The nanobody covered a surface of the uncharacterized isomerase mll1393, from Mesorhizobium japonicum, built mostly of loops with a helical stretch alongside. The site mixed acidic and basic side chains with aromatic rings and exposed backbone. All structures and binding outcomes described here were computational estimates, and none was measured.

Target sequence: MQTRNYLLYDVFTTERLAGNPLAVVLDCKGLDTIAMQAIAREFNLSETVFVLPPDNPKHKNRIRIFTPDYEMPFAGHPTVGSAIALAELAGESGAGIFVLEENIGPVRCAVSRHDGAAFAEFDLAKLPEPLQLEADPQAIGAALGLAPHEIGFENHRVAFWSAGVPYVTIPVANLEAAGRIRLDNQAWSELAPRKSEWAFASPYVYCRETVNHESAFHVRMIVPGTPSYEDPATGSAAAAFAGAIMHFDAPTDGISQLWIEQGLEMGRPSRIRLELTVQGGKLASARIGGHAVKVADGKLFI

Starting nanobody: ELQLVESGGGLVQAGGSLTVSCAASGFSFNRYAMGWSRQAPGKERELVAGISSGGSTYYADTVKGRFTISRDNAKNTLYLQMNSLKPEDTAMYYCARDNYGRYSYLNFDYWGQGTQVTVSG

Predicted starting complex, target first:
Amino acid sequence: MQTRNYLLYDVFTTERLAGNPLAVVLDCKGLDTIAMQAIAREFNLSETVFVLPPDNPKHKNRIRIFTPDYEMPFAGHPTVGSAIALAELAGESGAGIFVLEENIGPVRCAVSRHDGAAFAEFDLAKLPEPLQLEADPQAIGAALGLAPHEIGFENHRVAFWSAGVPYVTIPVANLEAAGRIRLDNQAWSELAPRKSEWAFASPYVYCRETVNHESAFHVRMIVPGTPSYEDPATGSAAAAFAGAIMHFDAPTDGISQLWIEQGLEMGRPSRIRLELTVQGGKLASARIGGHAVKVADGKLFI
Amino acid sequence: ELQLVESGGGLVQAGGSLTVSCAASGFSFNRYAMGWSRQAPGKERELVAGISSGGSTYYADTVKGRFTISRDNAKNTLYLQMNSLKPEDTAMYYCARDNYGRYSYLNFDYWGQGTQVTVSG
């Protein structure tokens, strides 16, 4: 009987029992892909991370990222959570930069303390790009159970953006409208663009009104299905949303840091930091970051 | 009303071929990934083949090289061409539709009534 130690972290939060949960399985040399997938299914979290020795000895570690059903080449909250967990495990309390090897390639992570808690961030490998949206914005609102006047605010309009994973970005009037959305799966399936040949793109609902005064936006992301699933904190969607922010808000040149609150309605309050570097009116680079806190540790008997 | 109606099943000798088809109505067929599942008596339903909205295909290891899934979006029809049939292919074959595209892989949430395929010998 072999054992593996694991850590449980809540990511995109400074508070335990909030944010997006992550399991981090340590010392995974000798586990094959079938075993990793079975362990990820056992945890049944959005993602589980498996920590391996790096191929390049100058890198911190290699990580593999699994949903309960398949392996991912890269994912945002697993990268933030793993960076923090590995730094804390090594006793590193100061600012640091290191590389995590992921199936997509090496990912440079910056770890520090921010507001008295562990914080990590990474550069987007791919900046957001606009995609063609064939669907009627008012029909999209109806699929969310909202009236036409509740869709949009200021100059913000429904759009389709991707920084790797595409999302339908849907401005809504205020927190009250955001709080009332209920996804009609059948209606959504008839009008939504696809994120891949196997899946429809998810709605990413946002408004300018926020619960926390430090937040720039309040957001919700719902994965269609029977049943649907609301994600507490979605890094890939925040990356796509950077495109909508650049397009509609047109931030001035320089560095802007925005906090995006998510997960409040589903009971796991989260906050994602989006950093935009704007040069000549265009997005030159962007970073996704956030806090993470250790919730538990234990042993797997495998 | 959403309907998946299978046809083309029957009795065939081992080594033979058979095509089953599925007429779809009540939804925008071309927007969904579709597939075939089968259930032998006393067994759990198993995925046989899938086809994305764009035409990419998936096959269970037990049927690779013998079965071909295809679709005709103009006719809202799904097909399964079954060659080199074996007695263990005997089952009720169900046309299936994906679970609103929720996952990056096949996950079906609706099935037709099925068509029986019986392989003798």

Residues were numbered sequentially along each chain, without an antibody numbering scheme. At the start, the nanobody's first binding loop, CDR1, met target Ser189 and Glu190, while CDR2 hydrogen-bonded to target Glu197. CDR3 reached target Asp69, Tyr70 and the loop around Gly225, and its Gly101 made a backbone-to-backbone hydrogen bond with target Phe200. All three loops touched target Trp198.

## Position 31

Mutating arginine 31 to glutamate gave a nanobody that ranked far worse than the starting design. In CDR1, Arg31 had hydrogen-bonded to the backbone of target Ser189 and Ala192 and rested against Glu190 and Phe200. The mutant could not be placed reliably on the target. Glutamate cannot donate hydrogen bonds to backbone carbonyls, and its charge was probably unwelcome beside target Glu190.

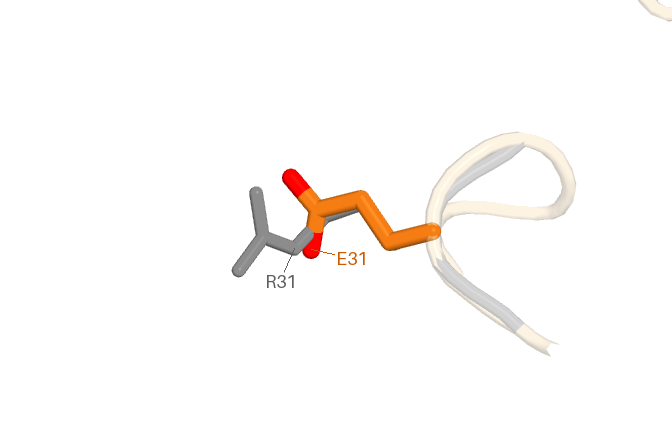
Arginine 31 to glutamate, with the old binder laid onto the new pose, the old side chain gray and the new one orange; target residues, blue in close-ups, are too distant to be drawn here. Throughout, dashed lines are the polar contacts of just the one model drawn; the text goes by what most predictions agree on, which may be fewer bonds.

## Lysine at position 107

Changing asparagine 107 to lysine left the ranking about level with the start, which remained the current lead. This CDR3 position had lacked a steady partner, whereas the lysine lay against target Asp69 and formed a salt bridge with it. Other contacts appeared too, but binder Arg31 came near the similarly charged target Arg194, which may have offset the gains.

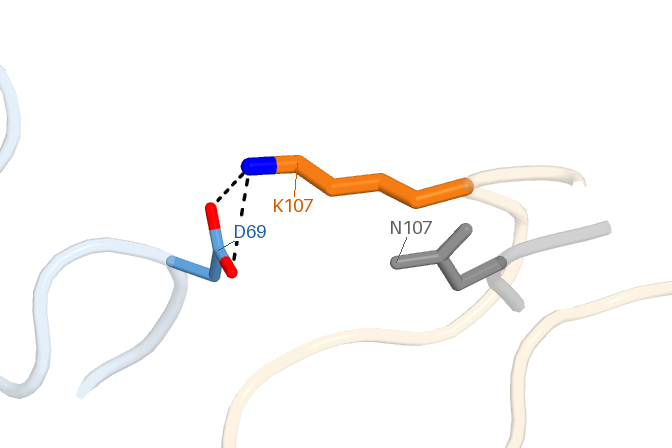
Asparagine 107 to lysine, shown with target Asp69.

## Arginine at position 107

With asparagine 107 changed to arginine, the nanobody was expected to be a far stronger binder than the start, and it became the current lead. Arg107 also formed a salt bridge with target Asp69. Binder Arg102 gained a hydrogen bond to the backbone of target Pro224, and binder Tyr110 one to target Thr226, although binder Ser52 lost its bond to target Glu197.

Since lysine had paired with the same aspartate to no benefit, charge alone was an insufficient explanation. Arginine's longer reach and flat guanidinium group may have allowed the pairing while seating the rest of CDR3 better.

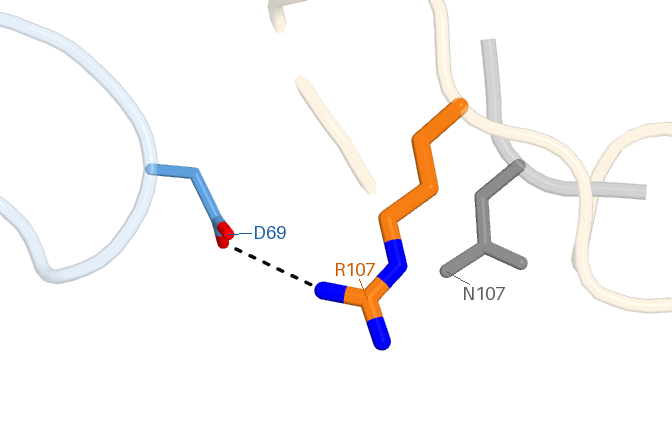
Asparagine 107 to arginine, shown with target Asp69.

## Glutamine at position 104

The mutation of serine 104 to glutamine ranked far worse than the current lead. The small CDR3 serine had only grazed target Tyr70, Lys195, Ser196, Trp198 and Ala199. Glutamine settled against target Asp69 and Tyr70, and the nanobody shifted, with binder Asn99 losing its hold on target Gly225 and Thr226, and binder Tyr100 leaving target Asn185. The longer side chain apparently found room at the expense of other contacts.

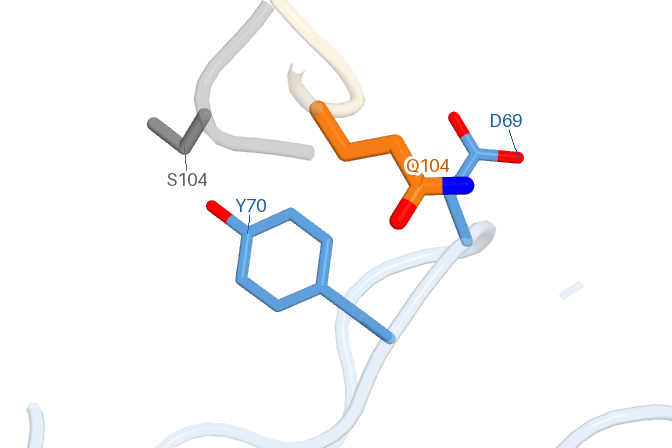
Serine 104 to glutamine, with target Asp69 and Tyr70 and the old binder overlaid on the new pose.

## Position 103

A far weaker binder was predicted when tyrosine 103 was changed to aspartate. The tyrosine, in CDR3, had made only glancing contact with target Trp198 and Ala199, and the aspartate gained a salt bridge to target Lys195. However, binder Asn99 and Tyr100 lost contacts with the target's Gly225–Thr226 segment. The ring may have supported the shape of CDR3 in a way that the new charge pair could not replace.

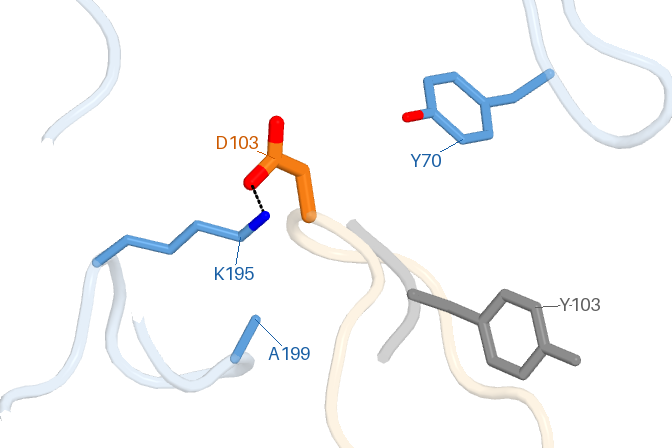
Tyrosine 103 to aspartate, with target Tyr70, Lys195 and Ala199 and the old binder overlaid on the new pose.

## Methionine at position 104

The mutant carrying serine 104 to methionine ranked far worse than the current lead. Modelling produced no dependable arrangement of the complex, so the methionine's contacts could not be read. Together with the glutamine result, this suggested that a long side chain fitted poorly where serine had sat.

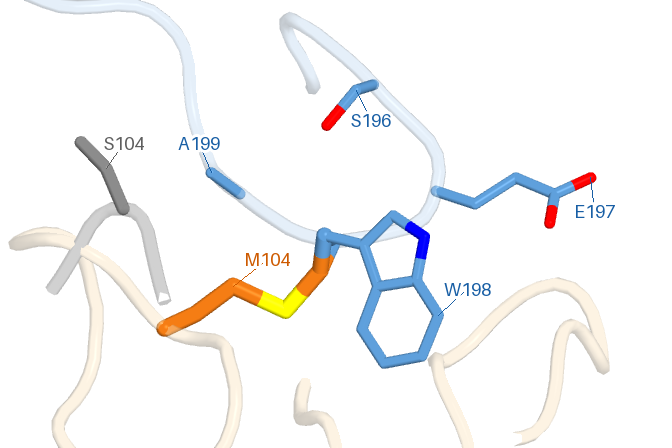
Serine 104 to methionine, with target Ser196, Glu197, Trp198 and Ala199 and the old binder overlaid on the new pose.

## Aspartate at position 104

Changing serine 104 to aspartate produced a mutant that ranked better and, with Arg107 retained, became the current lead. Where serine had merely brushed the surface, Asp104 nestled against target Lys195 and Ala199 and hydrogen-bonded to Ser196. Aspartate is shorter than glutamine or methionine and a good hydrogen-bond acceptor, so it plausibly engaged this loop without crowding it. The nearby target lysine may also have suited its charge, although no salt bridge was seen.

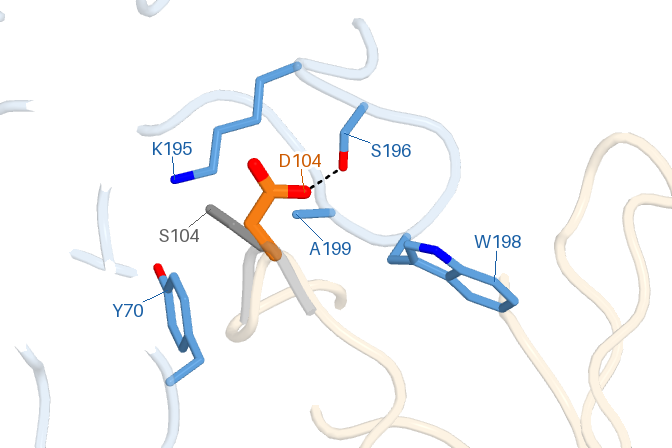
Serine 104 to aspartate, among target Tyr70, Lys195, Ser196, Trp198 and Ala199.

## Positions 28 and 105

Together, serine 28 to valine and tyrosine 105 to asparagine made little difference to the ranking, and neither was kept. In CDR1, Val28 touched target Glu190 but could not supply serine's hydrogen bond. In CDR3, Asn105 stayed against target Tyr70 while giving up the tyrosine's packing and hydrogen bond with Asp69. New contacts elsewhere, including binder Arg107 resting on target Asp69, may have compensated.

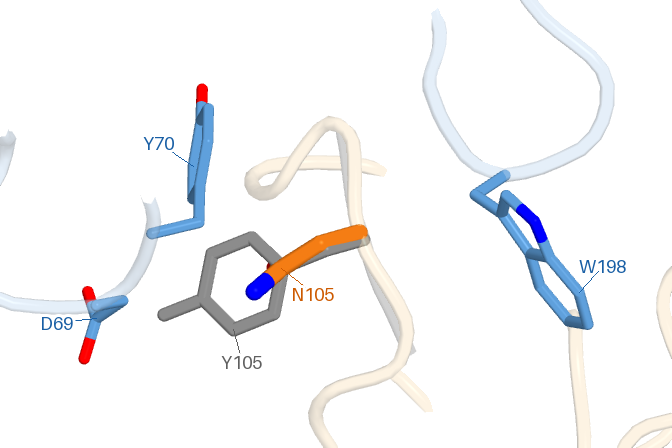
Tyrosine 105 to asparagine, shown with target Asp69, Tyr70 and Trp198.

## Positions 28 and 100

Combining serine 28 to valine with tyrosine 100 to serine was expected to give a far weaker binder than the current lead. Val28 again traded a hydrogen bond for simple contact with target Glu190. The Tyr100 side chain had spread across target Asn185, Gln186, Gly225 and Thr226, whereas serine reached only the latter pair, hydrogen-bonding to Thr226. Loss of the ring was the likelier cause, because valine had been tolerated in the preceding mutant, but neither mutation was tested alone.

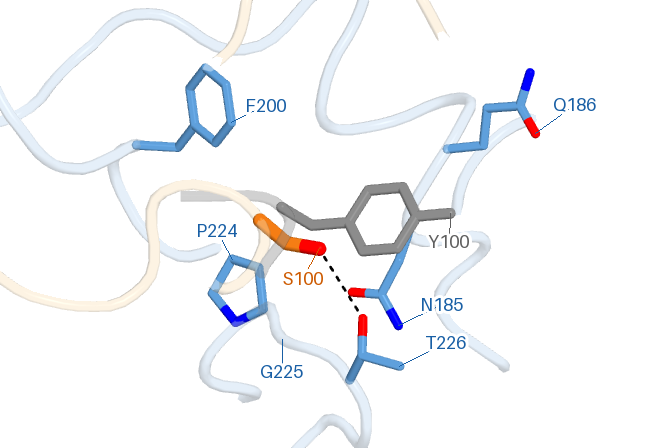
Tyrosine 100 to serine, among target Asn185, Gln186, Phe200, Pro224, Gly225 and Thr226.

## Positions 56 and 100

The pairing of serine 56 to arginine with tyrosine 100 to asparagine ranked worse than the current lead. In CDR2, Arg56 replaced a hydrogen bond to target Glu197 with a salt bridge. Asn100 touched target Asn185 and hydrogen-bonded to Thr226, but no longer covered Gln186 or Gly225. Binder Arg102 and Tyr110 also lost their hydrogen bonds to target Pro224 and Thr226, respectively. The result again pointed toward a broad ring at position 100, though the effect of Arg56 could not be separated.

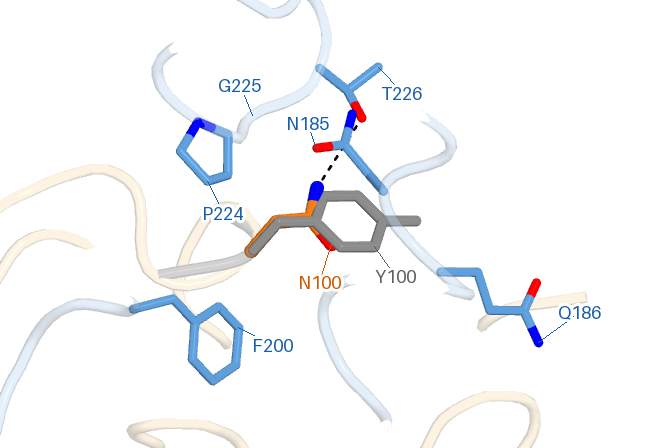
Tyrosine 100 to asparagine, among target Asn185, Gln186, Phe200, Pro224, Gly225 and Thr226.

## Positions 28 and 106

A stronger binder was predicted for serine 28 to threonine combined with leucine 106 to proline, and both passed into the current lead. Thr28 preserved the hydrogen bond to target Glu190, and Pro106 lay against target Trp198 as leucine had. The backbone of binder Arg31 gained a hydrogen bond to target Arg194, while binder Asp104 lost contact with target Ala199. These small differences did not clearly explain the gain. The more constrained residues may have steadied their loops, but neither could be credited individually.

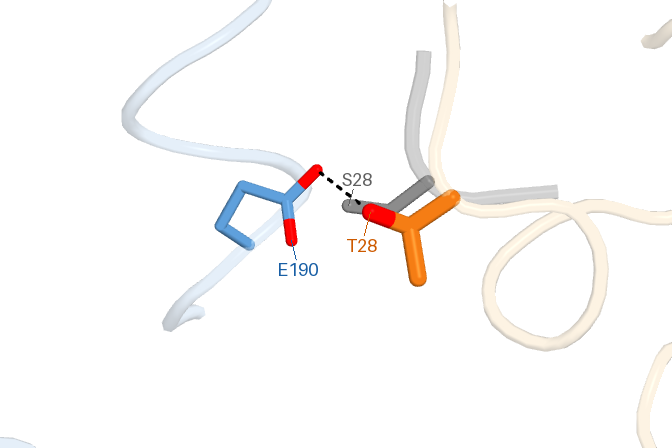
Serine 28 to threonine, shown with target Glu190.

## Position 33

On mutation of alanine 33 to phenylalanine, the nanobody ranked far worse than the current lead. Both side chains touched target Trp198 from CDR1. In the mutant, binder Arg102 shifted its packing from target Pro224 to Val223, and binder Asp104 from target Lys195 to Ala199. Those exchanges hardly accounted for so large a drop, but the bulky ring may have crowded a tryptophan already flanked by CDR2 and CDR3.

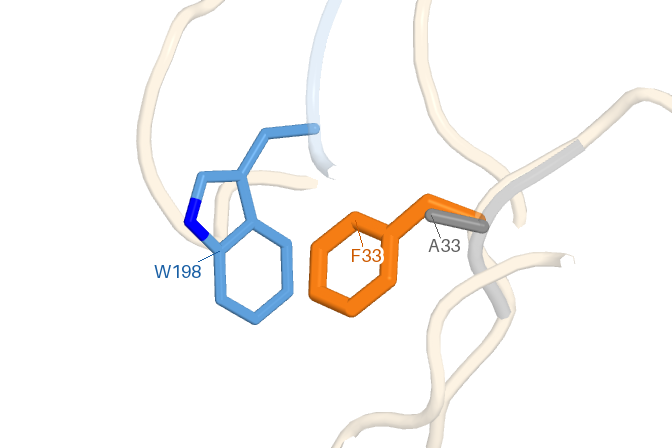
Alanine 33 to phenylalanine, shown with target Trp198.

## Position 110

Changing tyrosine 110 to glycine was expected to yield a weaker binder. The tyrosine, at the end of CDR3, had hydrogen-bonded to target Thr226, and glycine made no lasting contact. A new salt bridge between binder Asp98 and target Arg194 did not rescue the mutant. The missing bond and glycine's flexibility could both have contributed.

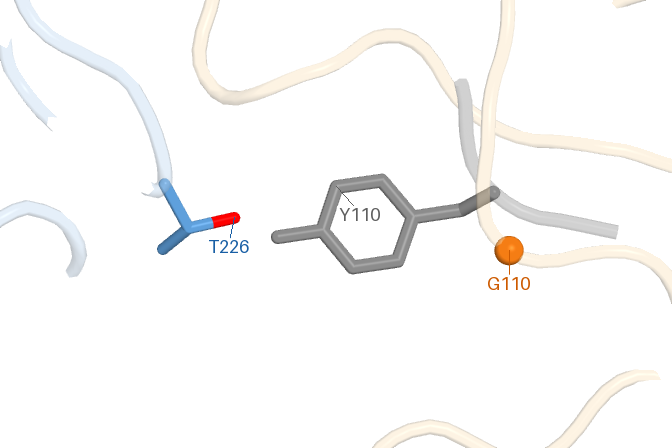
Tyrosine 110 to glycine, shown with target Thr226.

## Position 28

The mutation of threonine 28 to lysine ranked about the same as the current lead and was not retained. Lysine lay against target Glu190 without threonine's hydrogen bond and, despite their opposite charges, without a salt bridge. That hydrogen bond therefore seemed dispensable.

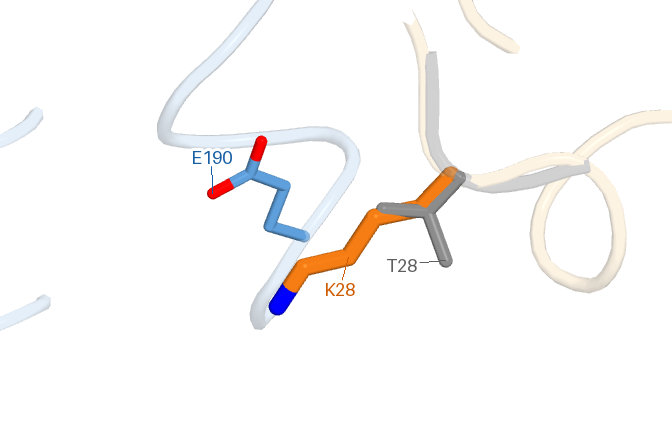
Threonine 28 to lysine, shown with target Glu190.

## The design and its interface

The best design of the series carried serine 28 to threonine, serine 104 to aspartate, leucine 106 to proline and asparagine 107 to arginine. It ranked far better than the start, and its interface was predicted with confidence.

Final nanobody: ELQLVESGGGLVQAGGSLTVSCAASGFTFNRYAMGWSRQAPGKERELVAGISSGGSTYYADTVKGRFTISRDNAKNTLYLQMNSLKPEDTAMYYCARDNYGRYDYPRFDYWGQGTQVTVSG

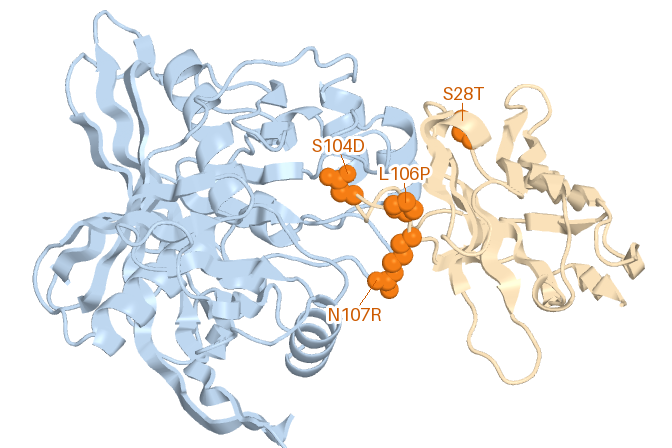
The whole final complex, with the target pale blue, the binder pale orange and the side chains that differ from the start as orange spheres.

The predictions favored a binder with arginine at 31 to bond to the target's backbone, arginine at 107 to pair with target Asp69, and a short acceptor, aspartate, at 104 beside target Lys195 and Ser196. They also favored keeping tyrosines at 103 and 110, and probably at 100, where the ring spanned the target's helix and the Gly225 loop. Against target Trp198, a small residue suited position 33, while proline at 106 was favored in combination with threonine at 28.

Position 28 appeared tolerant, as did 105 on thinner evidence. The predictions disfavored an acid at 31 or 103, bulk at 33, long side chains at 104 and glycine at 110. They did not reward a new salt bridge that came with a loosened hold of CDR3 on the target's Pro224–Thr226 segment.